The target is an AMIN-like domain-containing (lipo)protein from Actinokineospora, possibly a single domain of it: MTTLTALTAIRVGRHETFDRVVLDFTGPVPQVAHEFTDELISDPSGEIEWLTGSEFIQLTLQPAAAHDDAGNPTFPGPRKFRTRELANVQAVVVDGDFEGVLSVGLGLRVRTSVKVFDLASPNRLVIDVAH

The starting antibody Fv, with each chain numbered sequentially, is: VH: QVQLVQSGAEVKKPGASVKVSCKASGYTFTKFLISWVRQAPGQGLEWMGVIRHDGDTEYAQKLQGRVTMTTDTSTSTAYMELRSLRSDDTAVYYCARNFRYYLDVWGQGTTVTVSS VL: DIQMTQSPSSLSASVGDRVTITCRASEDINIRLSWYQQKPGKAPKLLIYAAQLRQTGVPSRFSGSGSGTDFTLTISSLQPEDFATYYCQQSRKGSTFGQGTKLEIK

Folding the sequences together gives this model.
């Protein structure tokens, strides 16, 4: 693998019954794992990451990066930002980007159901968090 | 090219101490934790503890009070010292790099033999 | 300490077989579960982390599943190089390994 798929955007949208978070990639959508947690962590050290929220989703994506081969950021947004337009998701953080592992945290008002799936054209990972 | 290279085999008597070194290369040492794991002959893996580069540690309850883990960031080296050795401390001792809490790169192992 | 119990303790199988190894935690560990392969005289090698993510370079015949207390490692079509001992590890509270599952050629 000579070039990792790279995160280029994080988009959000409020729907009638859920909040949608979309991660856009330059190439194949990576494997993903998610967990609900009381604390987000910063990779790779495992230090606590502070983010707005009462409950959290930690996403782990591999193989992926948020930088190009020269080390320049591919995601132009801030590392951490609020999502005031959403109902349950309050904030997003990119809390890890190392050695082909990309980590993204979501801060929630309340723990609800989540759906995670990928789509093509464009390649993207979708995270739907119920209200 | 991420690599952990451990110090050589040790033979110790009961009551002595042993200190095993683990030199990291190929990555930024201060961004990852180091765990220590041991394996007695013919037995399974036993987690001993984990250390962060600034000295913060967590040890397995069984070993609390007998184990000390340290680092030297100037040499990218982790150390594990086990005191008051007993014959049942005979094992291969591994260091491993944590990705969060998963052990993604392992050293080659250091055999410690405790005998009278 | 969280206890991790693997089943079976040992297993004989033939090349081409589908193999399933299970790991049960004494309490909820979410997805903080990893699987390791160890061959005699060698250090363990990470296969699966976060219950289901394959480490770089691990063949797709290895898969992991589960959350909470019950976890499974599956090898879909056994190869000669897969005969080894397999360990699970929880990382929710400190860390604990399962006792291991020795996979032998029949």
């Amino acid at each position: 693998m000579t070039t990792l798929t790279a995160l280029t955007a994080i988009r959000v949208g409020r729907h009638e019954t859920f909040d949608r978070v979309v991660l856009d990639f330059t190439g194949p959508v990576p494997q993903v794992a998610h967990e609900f947690t009381d604390e987000l962590i910063s990779d790779p050290s495992g230090e606590i990451e502070w983010l707005t929220g009462s409950e959290f989703i930690q996403l782990t994506l591999q193989p992926a990066a948020a930088h190009d081969d020269a080390g320049n950021p591919t995601f132009p947004g801030p590392r951490k930002f609020r999502t005031r337009e959403l109902a349950n998701v309050q904030a997003v953080v990119v809390d890890g980007d190392f050695e082909g592992v990309l980590s993204v945290g979501l801060g929630l008002r309340v723990r609800t159901s989540v759906k995670v799936f990928d789509l093509a054209s464009p390649n993207r990972l979708v995270i739907d968090v119920a209200h | 090219q991420v690599q952990l290279v451990q110090s050589g085999a040790e033979v110790k008597k009961p009551g002595a101490s042993v200190k095993v070194s683990c030199k990291a290369s190929g990555y930024t040492f201060t961004k990852f934790l180091i765990s220590w794991v041991r394996q007695a002959p013919g037995q399974g893996l036993e987690w001993m503890g984990v250390i962060r580069h600034d000295g913060d540690t967590e040890y397995a309850q069984k070993l609390q009070g007998r184990v000390t883990m340290t680092t030297d960031t100037s040499t990218s080296t982790a150390y594990m010292e086990l005191r008051s050795l007993r014959s049942d401390d005979t094992a291969v001792y591994y260091c491993a790099r944590n990705f969060r809490y998963y052990l993604d790169v392992w050293g080659q192992g250091t055999t410690v033999t405790v005998s009278s | 300490d969280i206890q991790m119990t693997q089943s079976p303790s040992s297993l004989s199988a033939s090349v081409g077989d589908r193999v399933t190894i299970t790991c049960r935690a004494s309490e909820d560990i979410n997805i903080r579960l990893s699987w390791y392969q160890q061959k005699p005289g060698k250090a363990p090698k990470l296969l699966i982390y976060a219950a289901q993510l394959r480490q770089t370079g691990v063949p797709s015949r290895f898969s992991g599943s589960g959350s909470g207390t019950d976890f499974t490692l599956t090898i879909s079509s056994l190869q000669p190089e897969d005969f080894a001992t397999y360990y699970c590890q929880q990382s929710r509270k400190g860390s604990t390994f399962g006792q291991g599952t020795k996979l032998e050629i029949k």

All structures and binding effects here are computed rather than measured, and may be mistaken.

Is binding to the target preserved in the heavy-chain Phe99→Glu mutant? No, it is predicted to fall sharply. In the starting design, our first reference, this CDR-H3 ring rests against the target's Asp43, Pro44, Phe98 and Val101. The mutant cannot be placed reliably on the target. Glutamate probably suits this patch poorly, bringing negative charge beside Asp43 and among nonpolar groups.

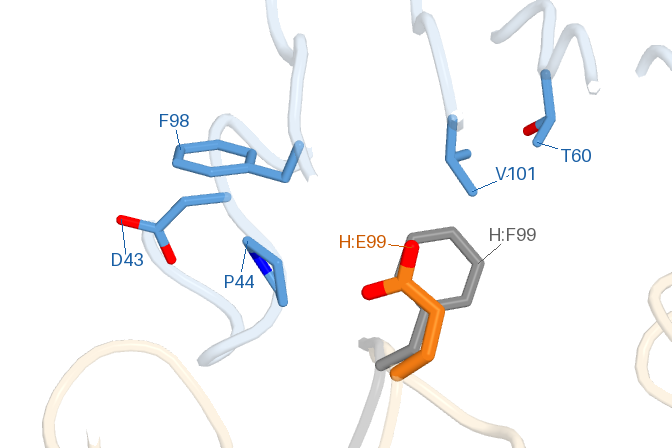
Heavy-chain Phe99→Glu beside target Asp43, Pro44, Phe98 and Val101, with the old side chain gray, the new one orange and target residues blue. These views use one predicted model apiece and draw its polar contacts as dashes; some don't hold up in repeat predictions, and the text doesn't count them.

How should the light-chain Leu53→Ser mutant rank against the reference? Far below it in predicted binding. This CDR-L2 leucine lies across the target's strand residues Gln31, Val32, Ala33 and Thr60. Small, polar serine presumably cannot fill the same space, and no dependable binding mode emerges.

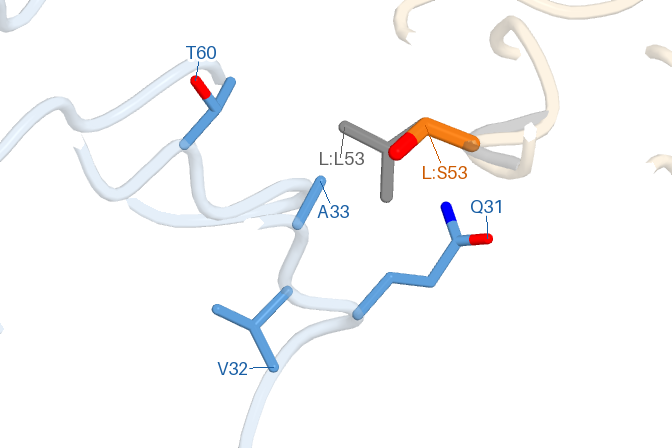
Light-chain Leu53→Ser, overlaid on the reference pose, with target Gln31, Val32, Ala33 and Thr60.

Judge the mutant combining heavy-chain Leu33→Gln with light-chain Ile31→Val and Leu53→Tyr: does binding drop? Yes, the prediction drops steeply. In the reference, Leu33 in CDR-H1 grazes target Ser45, Ile31 in CDR-L1 leans on target Glu35, and Leu53 covers the strand patch. Tyrosine may be too bulky there, but the mutant's placement is uncertain and no edit can be singled out.

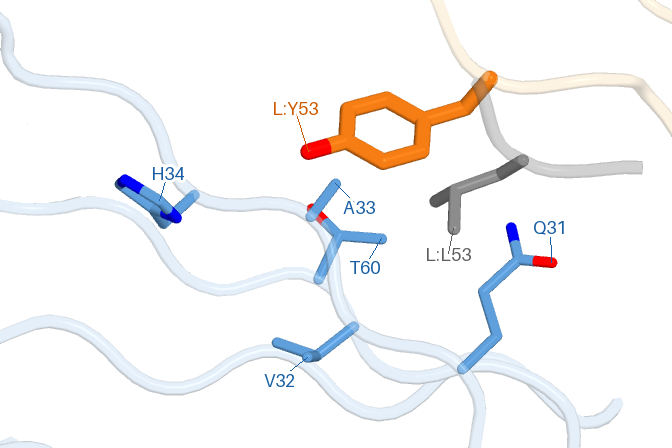
Light-chain Leu53→Tyr with target Gln31, Val32, Ala33, His34 and Thr60.

What's the verdict on heavy-chain Asn98→Leu, Phe99→Trp and Tyr101→Lys together? Very unfavourable, with much weaker predicted binding. Within CDR-H3, Asn98 only brushes target Pro44, and Tyr101 target Glu35 and Ile41, while Phe99 is well seated. No trustworthy complex results. Tryptophan could crowd the phenylalanine's site, though either neighbouring edit might also distort the loop.

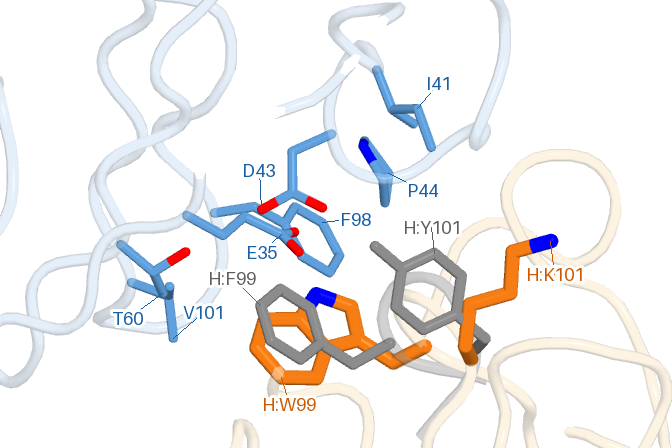
Heavy-chain Phe99→Trp and Tyr101→Lys with target Glu35, Ile41, Asp43, Pro44, Phe98 and Val101.

Is the predicted effect of light-chain Arg32→Trp on affinity positive, negative or null? Strongly negative. This CDR-L1 arginine forms a salt bridge with target Glu35, which uncharged tryptophan cannot replace. The mutant finds no convincing pose, suggesting that the charge pair helps anchor the light chain.

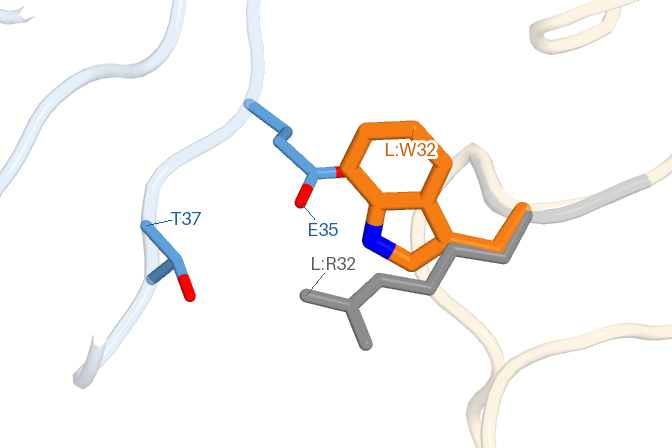
Light-chain Arg32→Trp, overlaid on the reference pose, with target Glu35 and Thr37.

Is binding preserved in the light-chain Leu53→Trp mutant? No, it is expected to be greatly reduced. Leucine's fit against target Gln31, Val32, Ala33 and Thr60 gives way to an unresolved binding mode. Since both serine and tryptophan fare badly, the site seems to select for size and shape, beyond simple hydrophobicity.

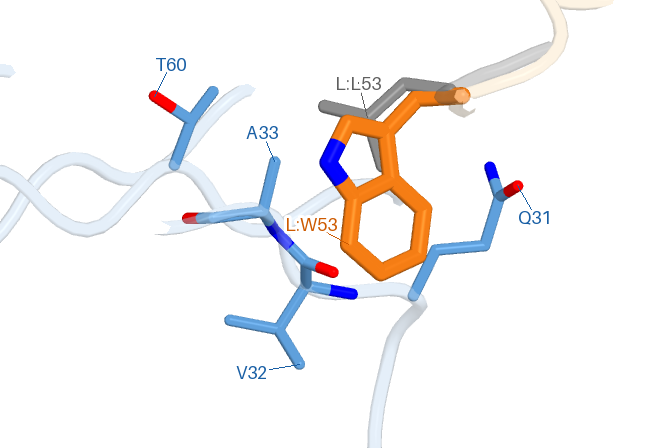
Light-chain Leu53→Trp, overlaid on the reference pose, with target Gln31, Val32, Ala33 and Thr60.

Where does the heavy-chain Arg100→Ala mutant rank? Above the reference in predicted binding, so it becomes the new reference. The CDR-H3 arginine packs against target Ile41, Asp43 and Thr60, forms a salt bridge with Asp43, and hydrogen-bonds to Thr60 and Ser103. Alanine keeps only the backbone-to-backbone hydrogen bond with target Pro44. The contacts do not explain the gain; perhaps confining a long, charged side chain costs more than its interactions repay.

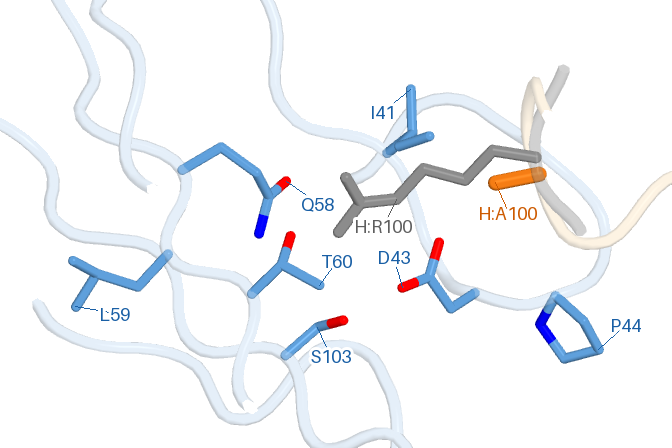
Heavy-chain Arg100→Ala with target Ile41, Asp43, Pro44, Thr60 and Ser103.

Judge the light-chain Gln52→Phe mutant: does binding drop? Yes, in the model it does. This CDR-L2 glutamine touches target Ala33 and hydrogen-bonds to the backbone of target Val32. Phenylalanine retains the packing but has no polar group for the bond, which likely accounts for the loss.

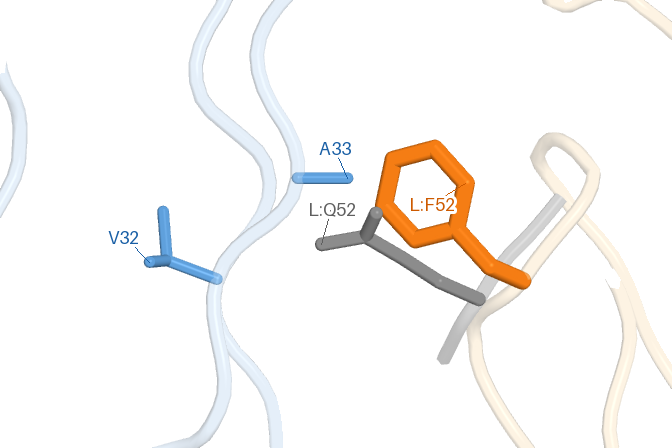
Light-chain Gln52→Phe with target Val32 and Ala33.

What's the verdict on heavy-chain Lys31→Asp and Leu33→Pro with light-chain Asn30→Arg? Unfavourable, with far weaker computed binding. In the reference, Lys31 in CDR-H1 makes a backbone hydrogen bond with target Ser45, which Leu33 skims. Asn30 in CDR-L1 contacts target Glu35 and bonds to the backbone of Phe36. The mutant has no reliable pose. Aspartate might be repelled by this acidic surface, but its effect is not isolated.

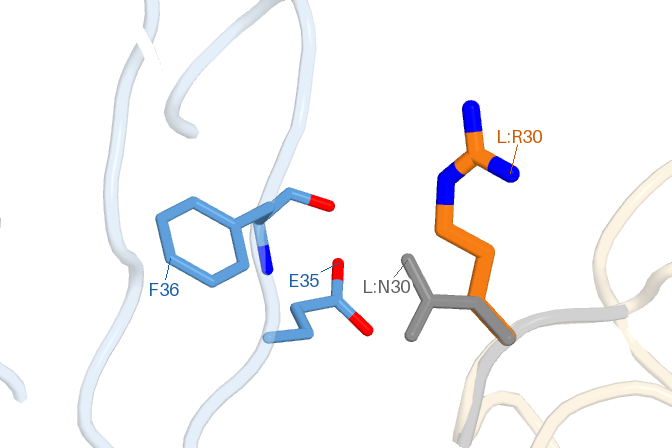
Light-chain Asn30→Arg, overlaid on the reference pose, with target Glu35 and Phe36.

Is the effect of light-chain Asn30→Arg alone positive, negative or null? Negative for predicted affinity. Arginine preserves asparagine's contacts with target Glu35 and Phe36, and adds packing against Thr37 and a salt bridge with Asp38. These contacts leave the decline unexplained, and show that an extra charge pair need not pay.

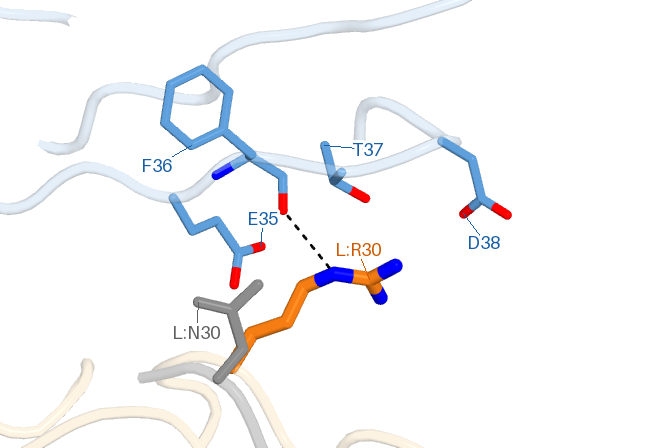
Light-chain Asn30→Arg with target Glu35, Phe36, Thr37 and Asp38.

Is binding preserved with heavy-chain Leu33→Pro alone? Preserved and improved, by prediction, and this mutant becomes the reference. Proline settles against target Ser45, which leucine hardly reaches, and its ring may also steady CDR-H1. The gain comes despite heavy-chain Asp54 moving near the like-charged target Glu47. Proline by itself therefore does not account for the earlier triple mutant's loss.

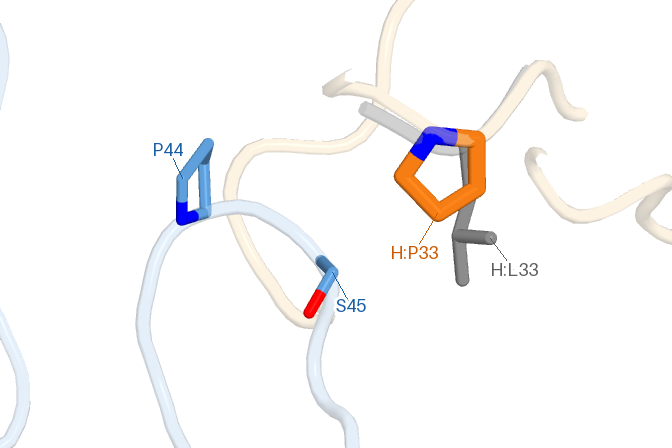
Heavy-chain Leu33→Pro with target Pro44 and Ser45.

How should the mutant with heavy-chain Pro33→Leu and Tyr101→Trp plus light-chain Leu53→Ile rank? Far below the reference in modelled binding. Restoring leucine loosens the contact with target Ser45, while tryptophan rests on target Ile41 as tyrosine does. Isoleucine keeps leucine's partners and adds target Gln62. Light-chain Tyr49 also engages Gln62, light-chain Gln52 loses its packing on target Ala33, and heavy-chain Asp54 leaves target Glu47. Undoing the proline probably contributes, but these modest shifts do not clearly explain so large a fall.

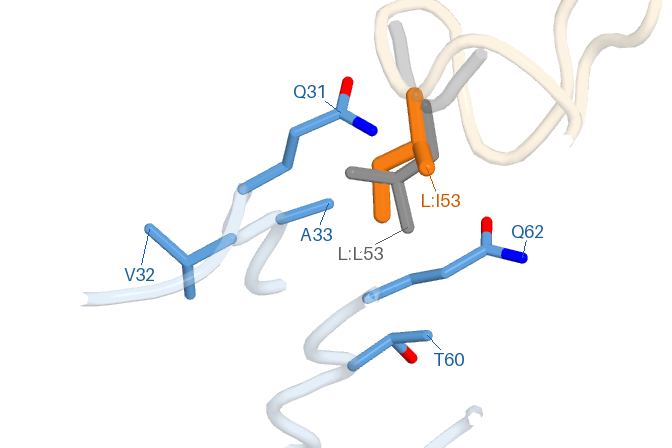
Light-chain Leu53→Ile with target Gln31, Val32, Ala33, Thr60 and Gln62.

Judge the mutant with heavy-chain Tyr27→Phe plus light-chain Asn30→Ser and Tyr49→Lys: does binding drop? No, it is predicted to climb, and all these edits pass into the reference. In CDR-H1, Phe27 gives up tyrosine's faint contact with target Glu99. Ser30 trades asparagine's packing and backbone bond for a hydrogen bond to target Glu35. At framework position 49, tyrosine barely meets target Thr60, Gln62 and Val101, whereas lysine hydrogen-bonds to Gln62. Light-chain Gln55 replaces Thr56 as another partner for Gln62, and heavy-chain Asp54 no longer sits near target Glu47. Better polar pairing may help, though the credit cannot be divided.

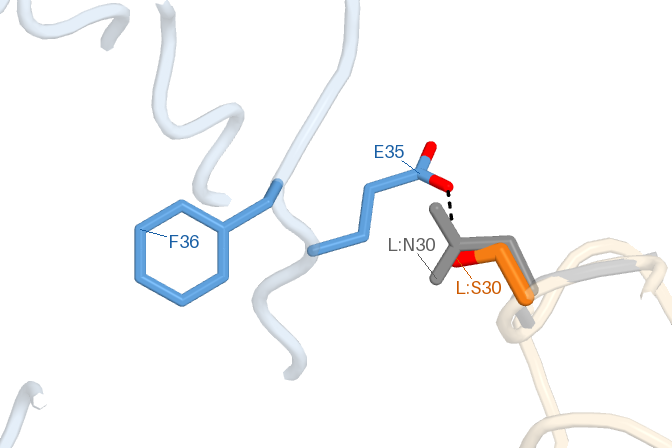
Light-chain Asn30→Ser with target Glu35 and Phe36.

What's the verdict on heavy-chain Phe32→Val with light-chain Arg32→Leu and Arg54→Ser? Decidedly unfavourable: predicted binding is much weaker, with no credible pose. In the reference, Phe32 in CDR-H1 packs against target Pro44 and Phe98, Arg32 pairs with target Glu35 and bonds to Thr37, and Arg54 in CDR-L2 bonds through its backbone to target Gln31. Losing Arg32 again is a plausible cause, as is shrinking Phe32, but the edits are not separated.

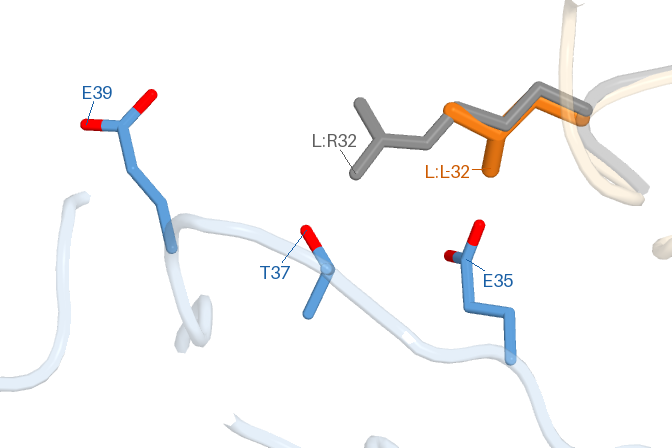
Light-chain Arg32→Leu, overlaid on the reference pose, with target Glu35, Thr37 and Glu39.

The best design carries heavy-chain Tyr27→Phe, Leu33→Pro and Arg100→Ala with light-chain Asn30→Ser and Tyr49→Lys. It has a confidently modelled interface and far better predicted binding than the start: VH: QVQLVQSGAEVKKPGASVKVSCKASGFTFTKFPISWVRQAPGQGLEWMGVIRHDGDTEYAQKLQGRVTMTTDTSTSTAYMELRSLRSDDTAVYYCARNFAYYLDVWGQGTTVTVSS VL: DIQMTQSPSSLSASVGDRVTITCRASEDISIRLSWYQQKPGKAPKLLIKAAQLRQTGVPSRFSGSGSGTDFTLTISSLQPEDFATYYCQQSRKGSTFGQGTKLEIK

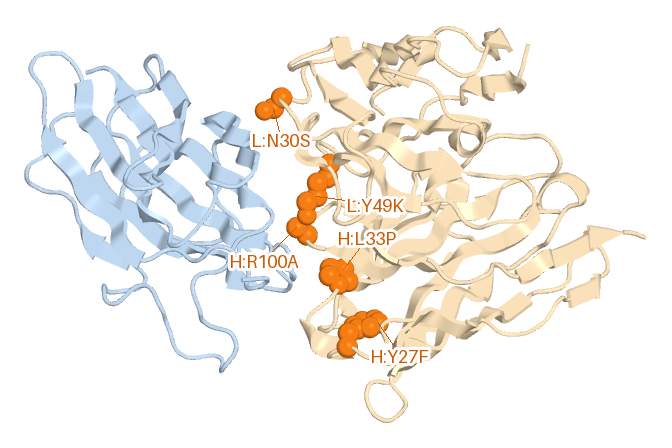
The final complex, with the target pale blue, the binder pale orange and side chains that differ from the start as orange spheres.

What does this target want from a binder? On the heavy chain, the predictions favor phenylalanine at 99 against the target's Pro44, Phe98 and Val101, proline at 33 against Ser45, and alanine over arginine at 100, keeping the backbone bond to Pro44. Heavy-chain Phe32 shares the nonpolar patch, though it is never tested alone.

On the light chain, they favor leucine at 53 over the target's Gln31–Ala33 strand, arginine at 32 for Glu35, and glutamine at 52 for the Val32 backbone. Ser30 and Lys49 offer hydrogen bonds to target Glu35 and Gln62, but are supported only jointly with heavy-chain Phe27. The predictions argue against glutamate at heavy-chain 99, much smaller or larger residues at light-chain 53, aromatic replacements at light-chain 32 or 52, and assuming that any arginine reaching an acidic residue will help.